User: I have two sequences in front of me, and I'd like to learn what makes the second bind the first better. The target is a DUF6894 domain-containing protein from Devosia pacifica, or possibly one domain of it.
Target: MPRYFLNIIDHDETIADPDGSEFATFALAQAEALRSVRELVASRILQGRSLDHMRINVCDGEGLVLGTITAQEVVKFD
The binder is a minibinder of 91 residues.
Starting binder: MSESERLWEELREVLRKRDITAMRSARFLYLRVLEGGRYRYVAIKYKPFKSVEELLRVIADKLPGRLGYDEIVEKLRERGVDVEEQERVVR

Predicted complex (target, then binder):
Amino acid sequence: MPRYFLNIIDHDETIADPDGSEFATFALAQAEALRSVRELVASRILQGRSLDHMRINVCDGEGLVLGTITAQEVVKFD
Amino acid sequence: MSESERLWEELREVLRKRDITAMRSARFLYLRVLEGGRYRYVAIKYKPFKSVEELLRVIADKLPGRLGYDEIVEKLRERGVDVEEQERVVR
């Protein structure tokens, strides 16, 4: 299975995923990244921290960014 | 490499073998835990830890049922890191 790296980006700091994870497809990796951003957002809210400029980049083994999930995408206000 | 960097490298490998990815930022240690095919994130805020032992106990407290303090110490010793001889290095 292909290996994807879910790097956390916080403003201009890249918090690298050194291990990566195997997913059968990019769509599955992206779905997991979406859940991961949701978890990180919930944690920041509980800590009283800003959500600004927080996101996950889904990368391949060569460092190519295949997709990005932002905090704004997972937070909904009606 | 410095003794601090060696500690972090070996700790990362101990955690990785239990499906836990340690991801360090300027202010937090993130632990990404694989459970039942899903990720769960734990964040540990850096503080002036009194010892490596204190740091490892905080880590173990965040991983109930996954990896205990004594297990971490044992695995680090197997990899050539003696926790009791470590200086306070968490930067």
């Amino acid at each position: 299975m292909p290996r994807y790296f879910l790097n956390i980006i916080d403003h201009d700091e890249t918090i690298a995923d050194p291990d990566g994870s195997e997913f059968a497809t990019f769509a599955l990796a992206q779905a997991e990244a979406l859940r991961s951003v949701r978890e990180l957002v919930a944690s920041r809210i509980l800590q009283g921290r800003s959500l600004d400029h927080m996101r996950i980049n889904v990368c391949d083994g060569e460092g190519l960014v295949l997709g990005t999930i932002t905090a704004q995408e997972v937070v909904k206000f009606d | 490499m410095s003794e601090s960097e060696r500690l972090w490298e070996e700790l990362r490998e101990v955690l990785r073998k239990r499906d836990i990815t340690a991801m360090r930022s300027a202010r937090f240690l993130y632990l990404r835990v694989l459970e039942g095919g899903r990720y769960r994130y734990v964040a540990i805020k850096y503080k002036p830890f009194k010892s490596v032992e204190e740091l490892l106990r905080v880590i173990a407290d965040k991983l109930p049922g996954r990896l205990g303090y004594d297990e971490i110490v044992e695995k680090l010793r197997e990899r050539g890191v003696d926790v009791e001889e470590q200086e306070r290095v968490v930067r």
Where on the target does it sit?

Model: It sits across one long target helix and the strands and loops beside it. The helix contributes Glu32, Arg35, Ser36, Glu39, Leu40, Ser43, Arg44 and Gln47. The strands add the greasy residues Leu6, Ile8 and Ile15, and the loops carry acids such as Asp17, Asp19 and Asp52, along with Arg49. The binder answers with its first helix and three strands. Every structure here, and every gain, loss or tie, is a computational estimate rather than a measurement.

User: Start with the binder's first helix. What does Arg16→Trp do?

Model: Arg16 lies against the target's Asp19, a basic side chain beside an acidic one. The substitution is disfavored by the calculation, so Arg16 stays. Trp16 still rests on Asp19, and the binder's Arg27 even picks up a salt bridge with the target's Asp10. The likely cost is the lost positive charge next to Asp19, which an aromatic ring does not replace.

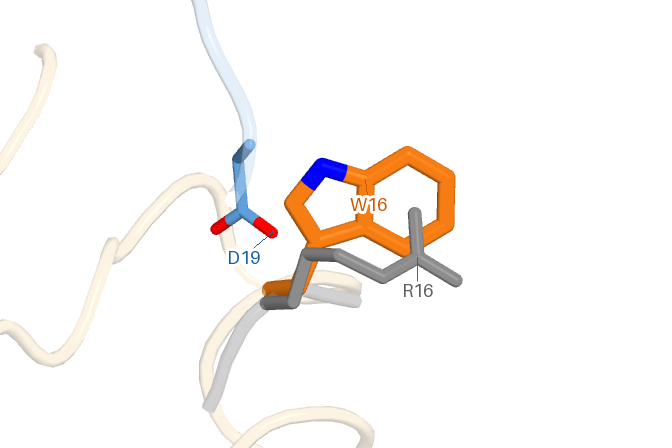
Close-up of Arg16→Trp, with the old side chain in gray, the new one in orange and the target's Asp19 in blue. Only one of the repeated predictions is pictured each time, with dashes for its possible hydrogen bonds; only those that persist from model to model count as bonds in the text.

User: Now the third strand. What about Tyr41→Ile?

Model: Tyr41 lies over the target helix, packing against Ser36, Glu39 and Leu40 and hydrogen-bonding to Ser36. With Ile there, predicted affinity decreases sharply, and the starting design remains the running best. The variant has no reliable predicted pose, so its new contacts can't be read. Ile is smaller, has no ring and cannot hydrogen-bond through its side chain, which probably leaves this stretch of helix poorly covered.

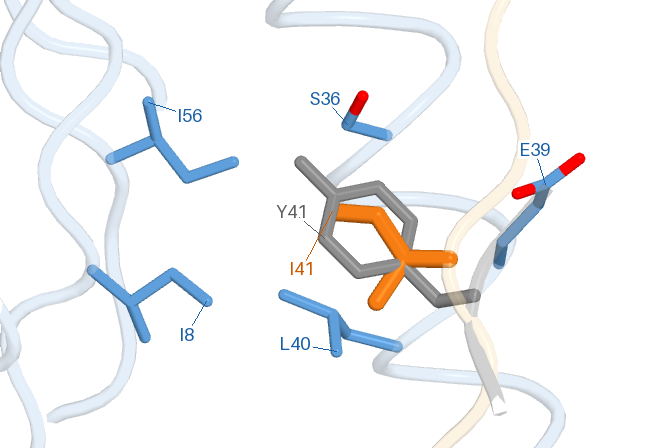
Close-up of Tyr41→Ile near the target's Ile8, Ser36, Glu39, Leu40 and Ile56.

User: Two residues earlier on that strand, what about Tyr39→Val?

Model: Tyr39 packs on the target's Glu32 and hydrogen-bonds to Ser21, while its backbone makes a further hydrogen bond to Glu32. This substitution is expected to hurt badly, and it is not kept. Again the model settles on no dependable pose, so there are no contacts to compare. Val gives up the aromatic ring and the hydroxyl together, and this variant alone can't say which matters more.

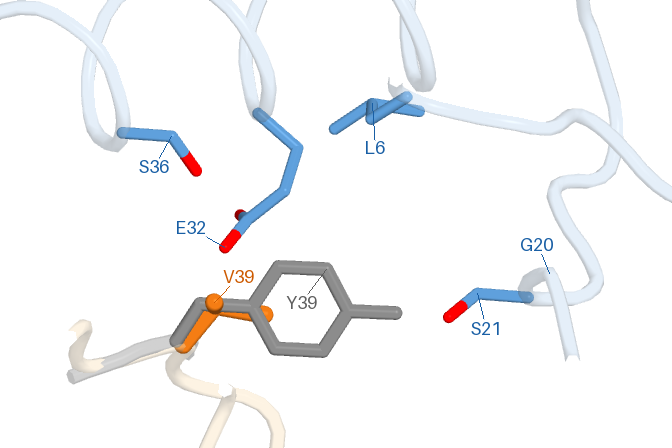
Close-up of Tyr39→Val near the target's Leu6, Gly20, Ser21, Glu32 and Ser36.

User: Back to position 41, with a different side chain: Tyr41→Trp?

Model: The residue being replaced is the same Tyr, with its packing on Ser36, Glu39 and Leu40 and its hydrogen bond to Ser36. Here predicted affinity increases, and Trp41 is carried forward in the new running best. Trp41 keeps all of those contacts, reaches the target's Ile8 as well, and gains a backbone hydrogen bond to Glu39. The broader aromatic surface is a plausible reason, since it covers more of the greasy patch while still hydrogen-bonding to Ser36.

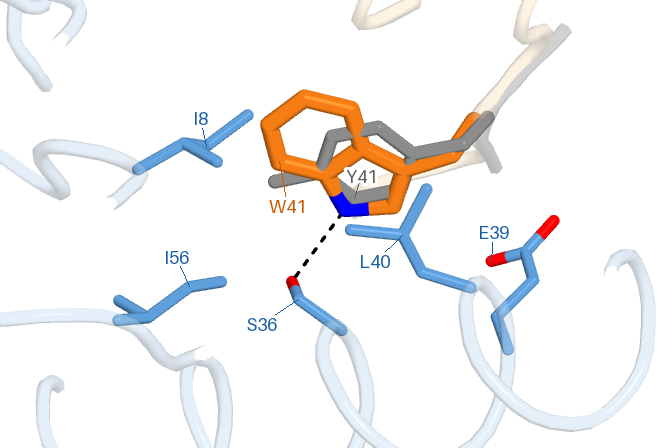
Close-up of Tyr41→Trp near the target's Ile8, Ser36, Glu39, Leu40 and Ile56.

User: On the second strand, what happens with Arg32→Ser?

Model: Arg32 forms a salt bridge with the target's Asp17. The calculation strongly disfavors removing it, and the running best keeps Arg32. No trustworthy pose comes out for the variant. Ser is short and uncharged, so it cannot make that salt bridge, and Asp17 probably loses its ionic partner.

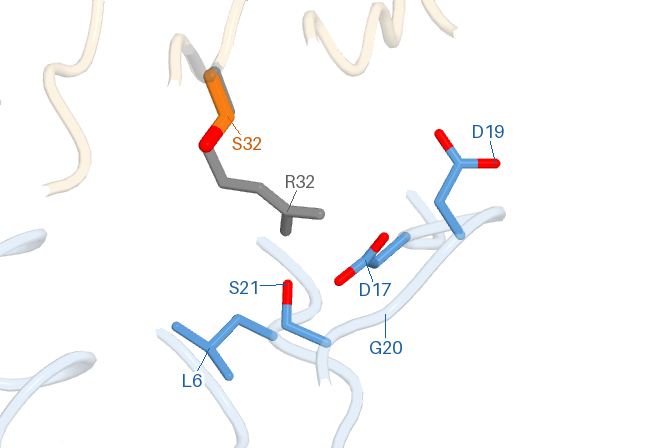
Close-up of Arg32→Ser, the variant laid onto the earlier design's pose, near the target's Leu6, Asp17, Asp19, Gly20 and Ser21.

User: And Tyr39→Asn, now that Trp41 is in place?

Model: In this running best, Tyr39 packs on the target's Leu6 as well as Ser21 and Glu32, with its hydrogen bonds to Ser21 and Glu32 intact. Predicted affinity decreases with Asn, so Tyr39 stays. Asn39 still packs on Glu32 and hydrogen-bonds to it, but it no longer touches Leu6 or Ser21. A small polar side chain is likely a poor stand-in for a ring beside Leu6.

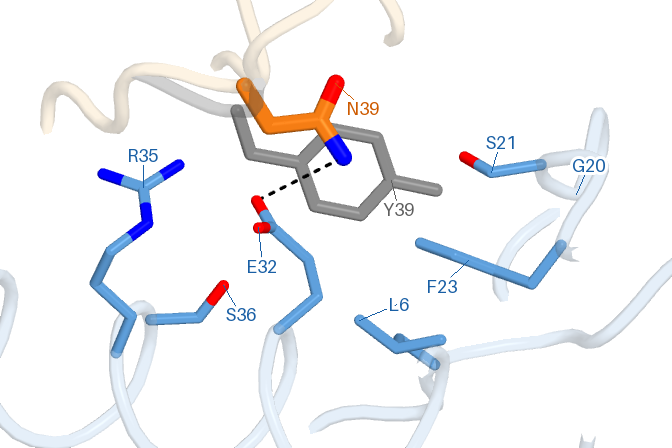
Close-up of Tyr39→Asn near the target's Leu6, Gly20, Ser21, Phe23, Glu32, Arg35 and Ser36.

User: What about the first strand, with Met23→Glu?

Model: Met23 nestles against the target's Ile8, Ile15 and Asp17. Replacing it is expected to hurt a great deal, and Met23 is retained. The variant's pose is too uncertain to yield contacts. The chemistry suggests why: Glu would bring a negative charge to a spot lined by two isoleucines and an aspartate.

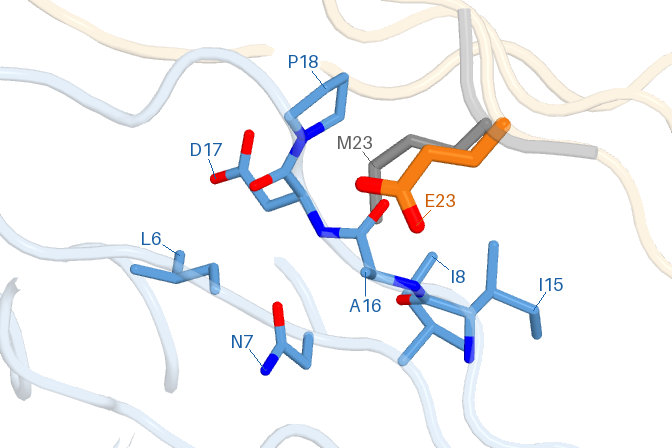
Close-up of Met23→Glu, the variant laid onto the earlier design's pose, near the target's Leu6, Asn7, Ile8, Ile15, Ala16, Asp17 and Pro18.

User: Gly37→Glu is in the loop before the third strand. Does that matter?

Model: Gly37 only grazes the target's Glu32. Even so, the substitution is disfavored by the calculation, and Gly37 remains. Glu37 makes no lasting contact of its own, while the neighboring Tyr39 loses its packing on Leu6. Placing another acid near Glu32 may be unfavorable, though the contacts explain this result only in part.

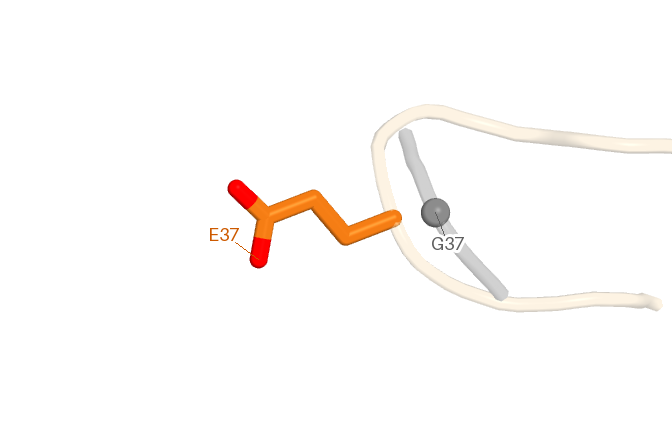
Close-up of Gly37→Glu, where no target residue is close enough to be drawn.

User: In the loop after the first strand, how does Ser25→Arg fare?

Model: Ser25 is a small residue resting on the target's Ile15. With Arg, predicted affinity falls steeply, so the running best is unchanged. Arg25 still packs on Ile15, and the binder's Arg38 gains contact with the target's Arg35. However, Ala26 loses its backbone hydrogen bond to Glu13, and Phe28 comes away from Arg44. A long, charged side chain probably fits poorly where a small one sat.

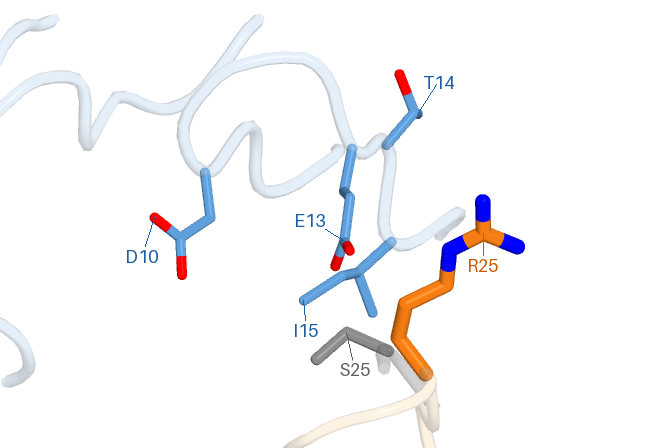
Close-up of Ser25→Arg near the target's Asp10, Glu13, Thr14 and Ile15.

User: Return to the first helix: Arg16→Asn?

Model: Arg16 is still packed against the target's Asp19. Asn is strongly disfavored here, and Arg16 is kept. Asn16 has only a marginal contact with Asp19. Like Trp16, it lacks the positive charge, and it is also much shorter than Arg, so a weaker hold on this acid is the likely reason.

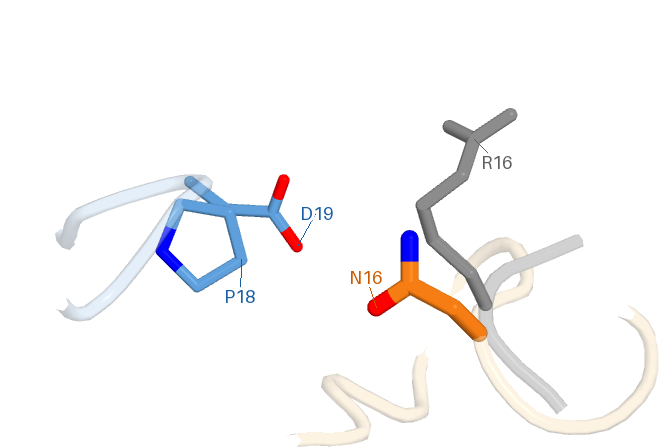
Close-up of Arg16→Asn, the old binder laid onto the new pose, with the target's Pro18 and Asp19.

User: What if position 39 loses only its hydroxyl, as in Tyr39→Phe?

Model: Tyr39 packs on the target's Leu6, Ser21 and Glu32, and its hydroxyl group is what allows the side-chain hydrogen bond to Ser21. Predicted affinity increases without it, and Phe39 joins Trp41 in the new running best. The Ser21 hydrogen bond is gone, but the packing remains and extends to Phe23, and the backbone hydrogen bond to Glu32 survives. A fully nonpolar ring probably suits the surface around Leu6 and Phe23 better.

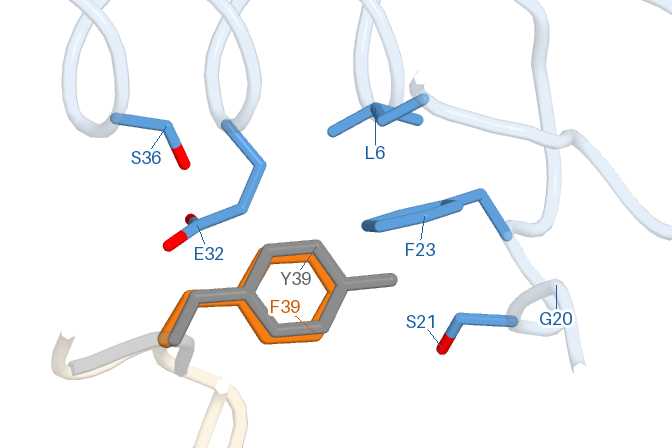
Close-up of Tyr39→Phe near the target's Leu6, Gly20, Ser21, Phe23, Glu32 and Ser36.

User: Further along the third strand, what does Lys45→Pro do?

Model: Lys45 has no lasting contact with the target. The substitution is favored by the calculation, so Pro45 is carried forward with Trp41 and Phe39. Pro45 packs on the target's Gln47 and Arg49, and Ala43 gains a backbone hydrogen bond to Gln47. Not every change is a gain: Arg27 gives up its salt bridge with Asp10 and Tyr30 leaves Ile15. One likely benefit is that an uncharged side chain can sit beside Arg49 without the repulsion a Lys would bring.

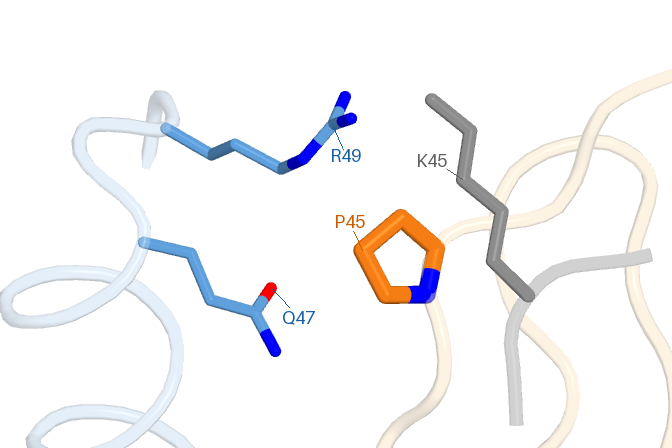
Close-up of Lys45→Pro near the target's Gln47 and Arg49.

User: What about Ala43→Val, on the same strand?

Model: Ala43 meets the target through its backbone hydrogen bond to Gln47. Predicted affinity is essentially unchanged with Val, so the running best keeps Ala43. Val43 preserves that hydrogen bond and adds packing on Ser43. Elsewhere, Arg27 trades its contact with His11 for a salt bridge with Asp10, but also comes near the like-charged Arg44. The small gains and losses may simply cancel.

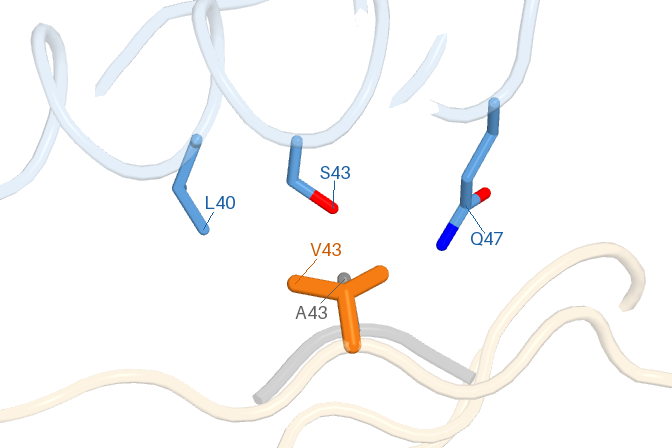
Close-up of Ala43→Val near the target's Leu40, Ser43 and Gln47.

User: Arg27→Glu reverses a charge in the loop before the second strand. What follows?

Model: Arg27 packs on the target's His11 and forms a salt bridge with Asp52. Reversing its charge leaves the prediction about level, and Arg27 is retained. Glu27 forms salt bridges with Arg44 and Arg49 instead, but lies near the acidic Asp10. Tyr30 also loses its hydrogen bond to Asp10. Because the target has both acids and bases here, either charge can probably find a partner.

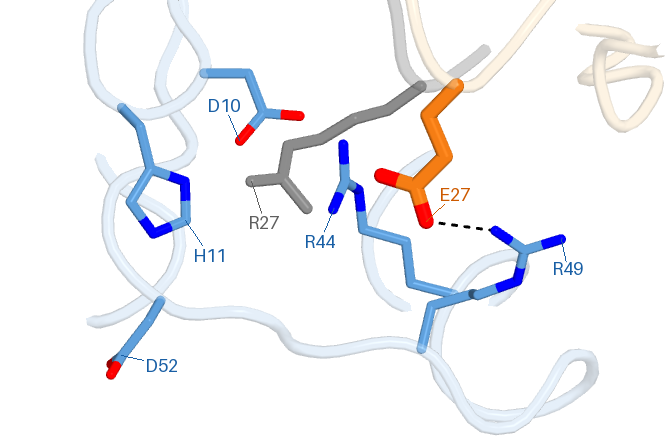
Close-up of Arg27→Glu near the target's Asp10, His11, Arg44, Arg49 and Asp52.

User: And Phe39→Gln, which makes position 39 polar again?

Model: Phe39 packs on the target's Leu6, Ser21, Phe23 and Glu32. Predicted affinity decreases with Gln, and Phe39 stays. Gln39 hydrogen-bonds to Ser21 and keeps the backbone hydrogen bond to Glu32, yet it loses contact with Leu6, Ser21's packing surface and Phe23. Regaining a hydrogen bond apparently does not make up for losing the nonpolar ring.

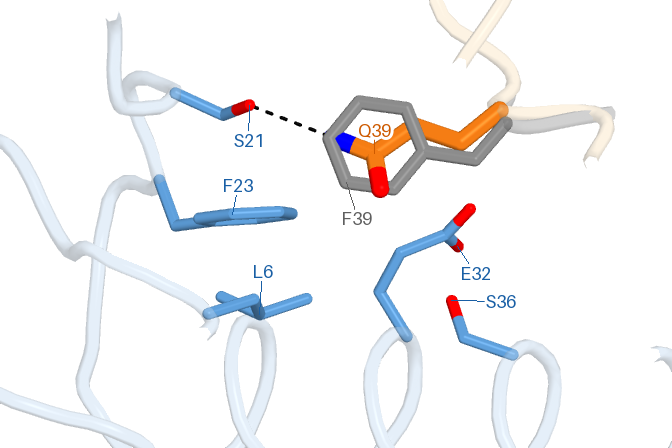
Close-up of Phe39→Gln near the target's Leu6, Ser21, Phe23, Glu32 and Ser36.

User: Does a charge do anything at position 43, with Ala43→Glu?

Model: Ala43 offers the target only its backbone hydrogen bond to Gln47. The calculation shows no clear change for Glu, so Ala43 remains. Glu43 gains a salt bridge with Arg44 but loses the hydrogen bond to Gln47, and Pro45 no longer packs on Gln47. The new ionic contact probably just offsets what is lost.

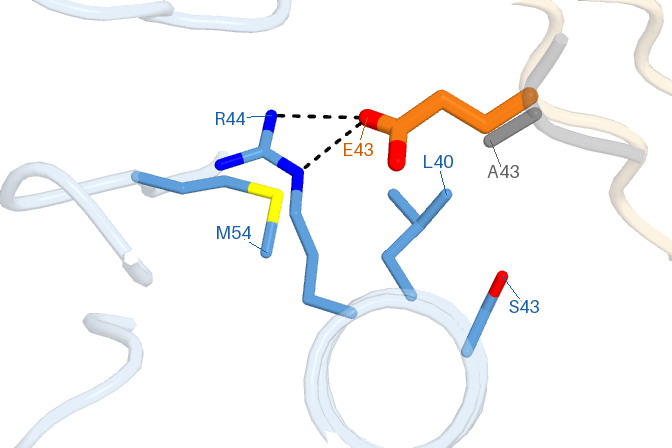
Close-up of Ala43→Glu near the target's Leu40, Ser43, Arg44 and Met54.

User: What does Tyr30→Phe do on the second strand?

Model: Tyr30 packs on the target's Ile8 and Leu40 and hydrogen-bonds to Asp10 and Arg44. This substitution is expected to hurt, and Tyr30 is kept. Phe30 holds its place on Ile8 and Leu40, but both hydrogen bonds vanish. Without a hydroxyl it cannot satisfy those polar neighbors, which is the likeliest reason.

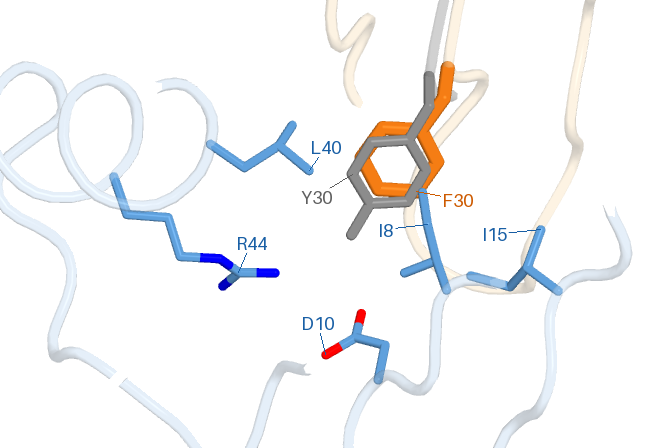
Close-up of Tyr30→Phe near the target's Ile8, Asp10, Ile15, Leu40 and Arg44.

User: And Ala43→Gly?

Model: Once more, what Ala43 supplies is the backbone hydrogen bond to Gln47. Predicted affinity decreases with Gly, and Ala43 stays. Gly43 makes no steady contact with the target, and Pro45 loses its packing on Gln47. Gly is more flexible than Ala, so it may hold the strand less firmly in place.

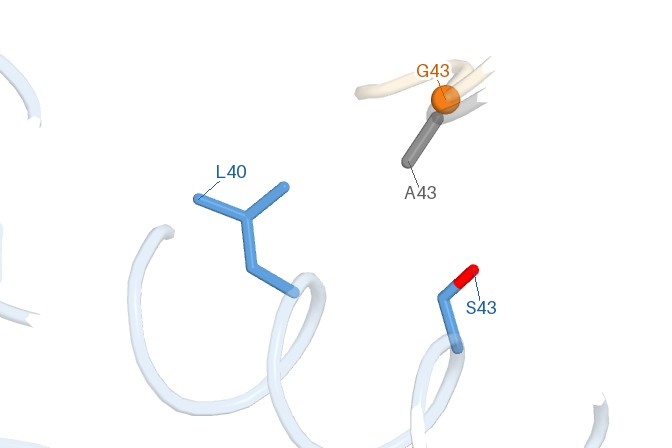
Close-up of Ala43→Gly near the target's Leu40 and Ser43.

User: So which design comes out on top?

Model: The best is the running best carrying Tyr41→Trp, Tyr39→Phe and Lys45→Pro. Its predicted affinity is far higher than the starting design's, and its interface is modelled with confidence.
Final binder: MSESERLWEELREVLRKRDITAMRSARFLYLRVLEGGRFRWVAIPYKPFKSVEELLRVIADKLPGRLGYDEIVEKLRERGVDVEEQERVVR

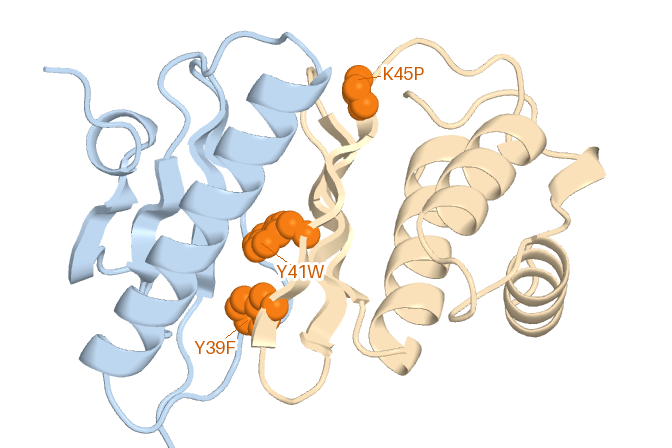
The whole final complex, with the target in pale blue, the binder in pale orange and the side chains that differ from the start as orange spheres.

User: What, then, does this target want from a binder?

Model: The predictions favor broad aromatic side chains on the third strand. At position 41, Trp beats Tyr over Ile8 and Leu40, and Ile fares far worse. At 39, Phe beats Tyr beside Leu6 and Phe23, while Val, Asn and Gln all lose ground. Position 30 differs: Tyr is preferred to Phe, apparently because its hydroxyl serves Asp10 and Arg44.

The target's acids call for basic partners, with Arg16 beside Asp19 and Arg32 paired with Asp17. Met23 suits the pocket of Ile8 and Ile15, where an acid is strongly disfavored. Position 25 prefers a small Ser to Arg, and Gly37 is better left without a negative charge.

Near Gln47 and Arg49, Pro45 is favored over Lys, though other contacts shift along with it. Position 43 tolerates Ala, Val or Glu but not Gly, and position 27 accepts either charge. The things to avoid, then, are shrinking the aromatic residues, stripping the arginines that face acids, and putting charge against the greasy patch. Whether the final design really binds remains unknown until it is tested.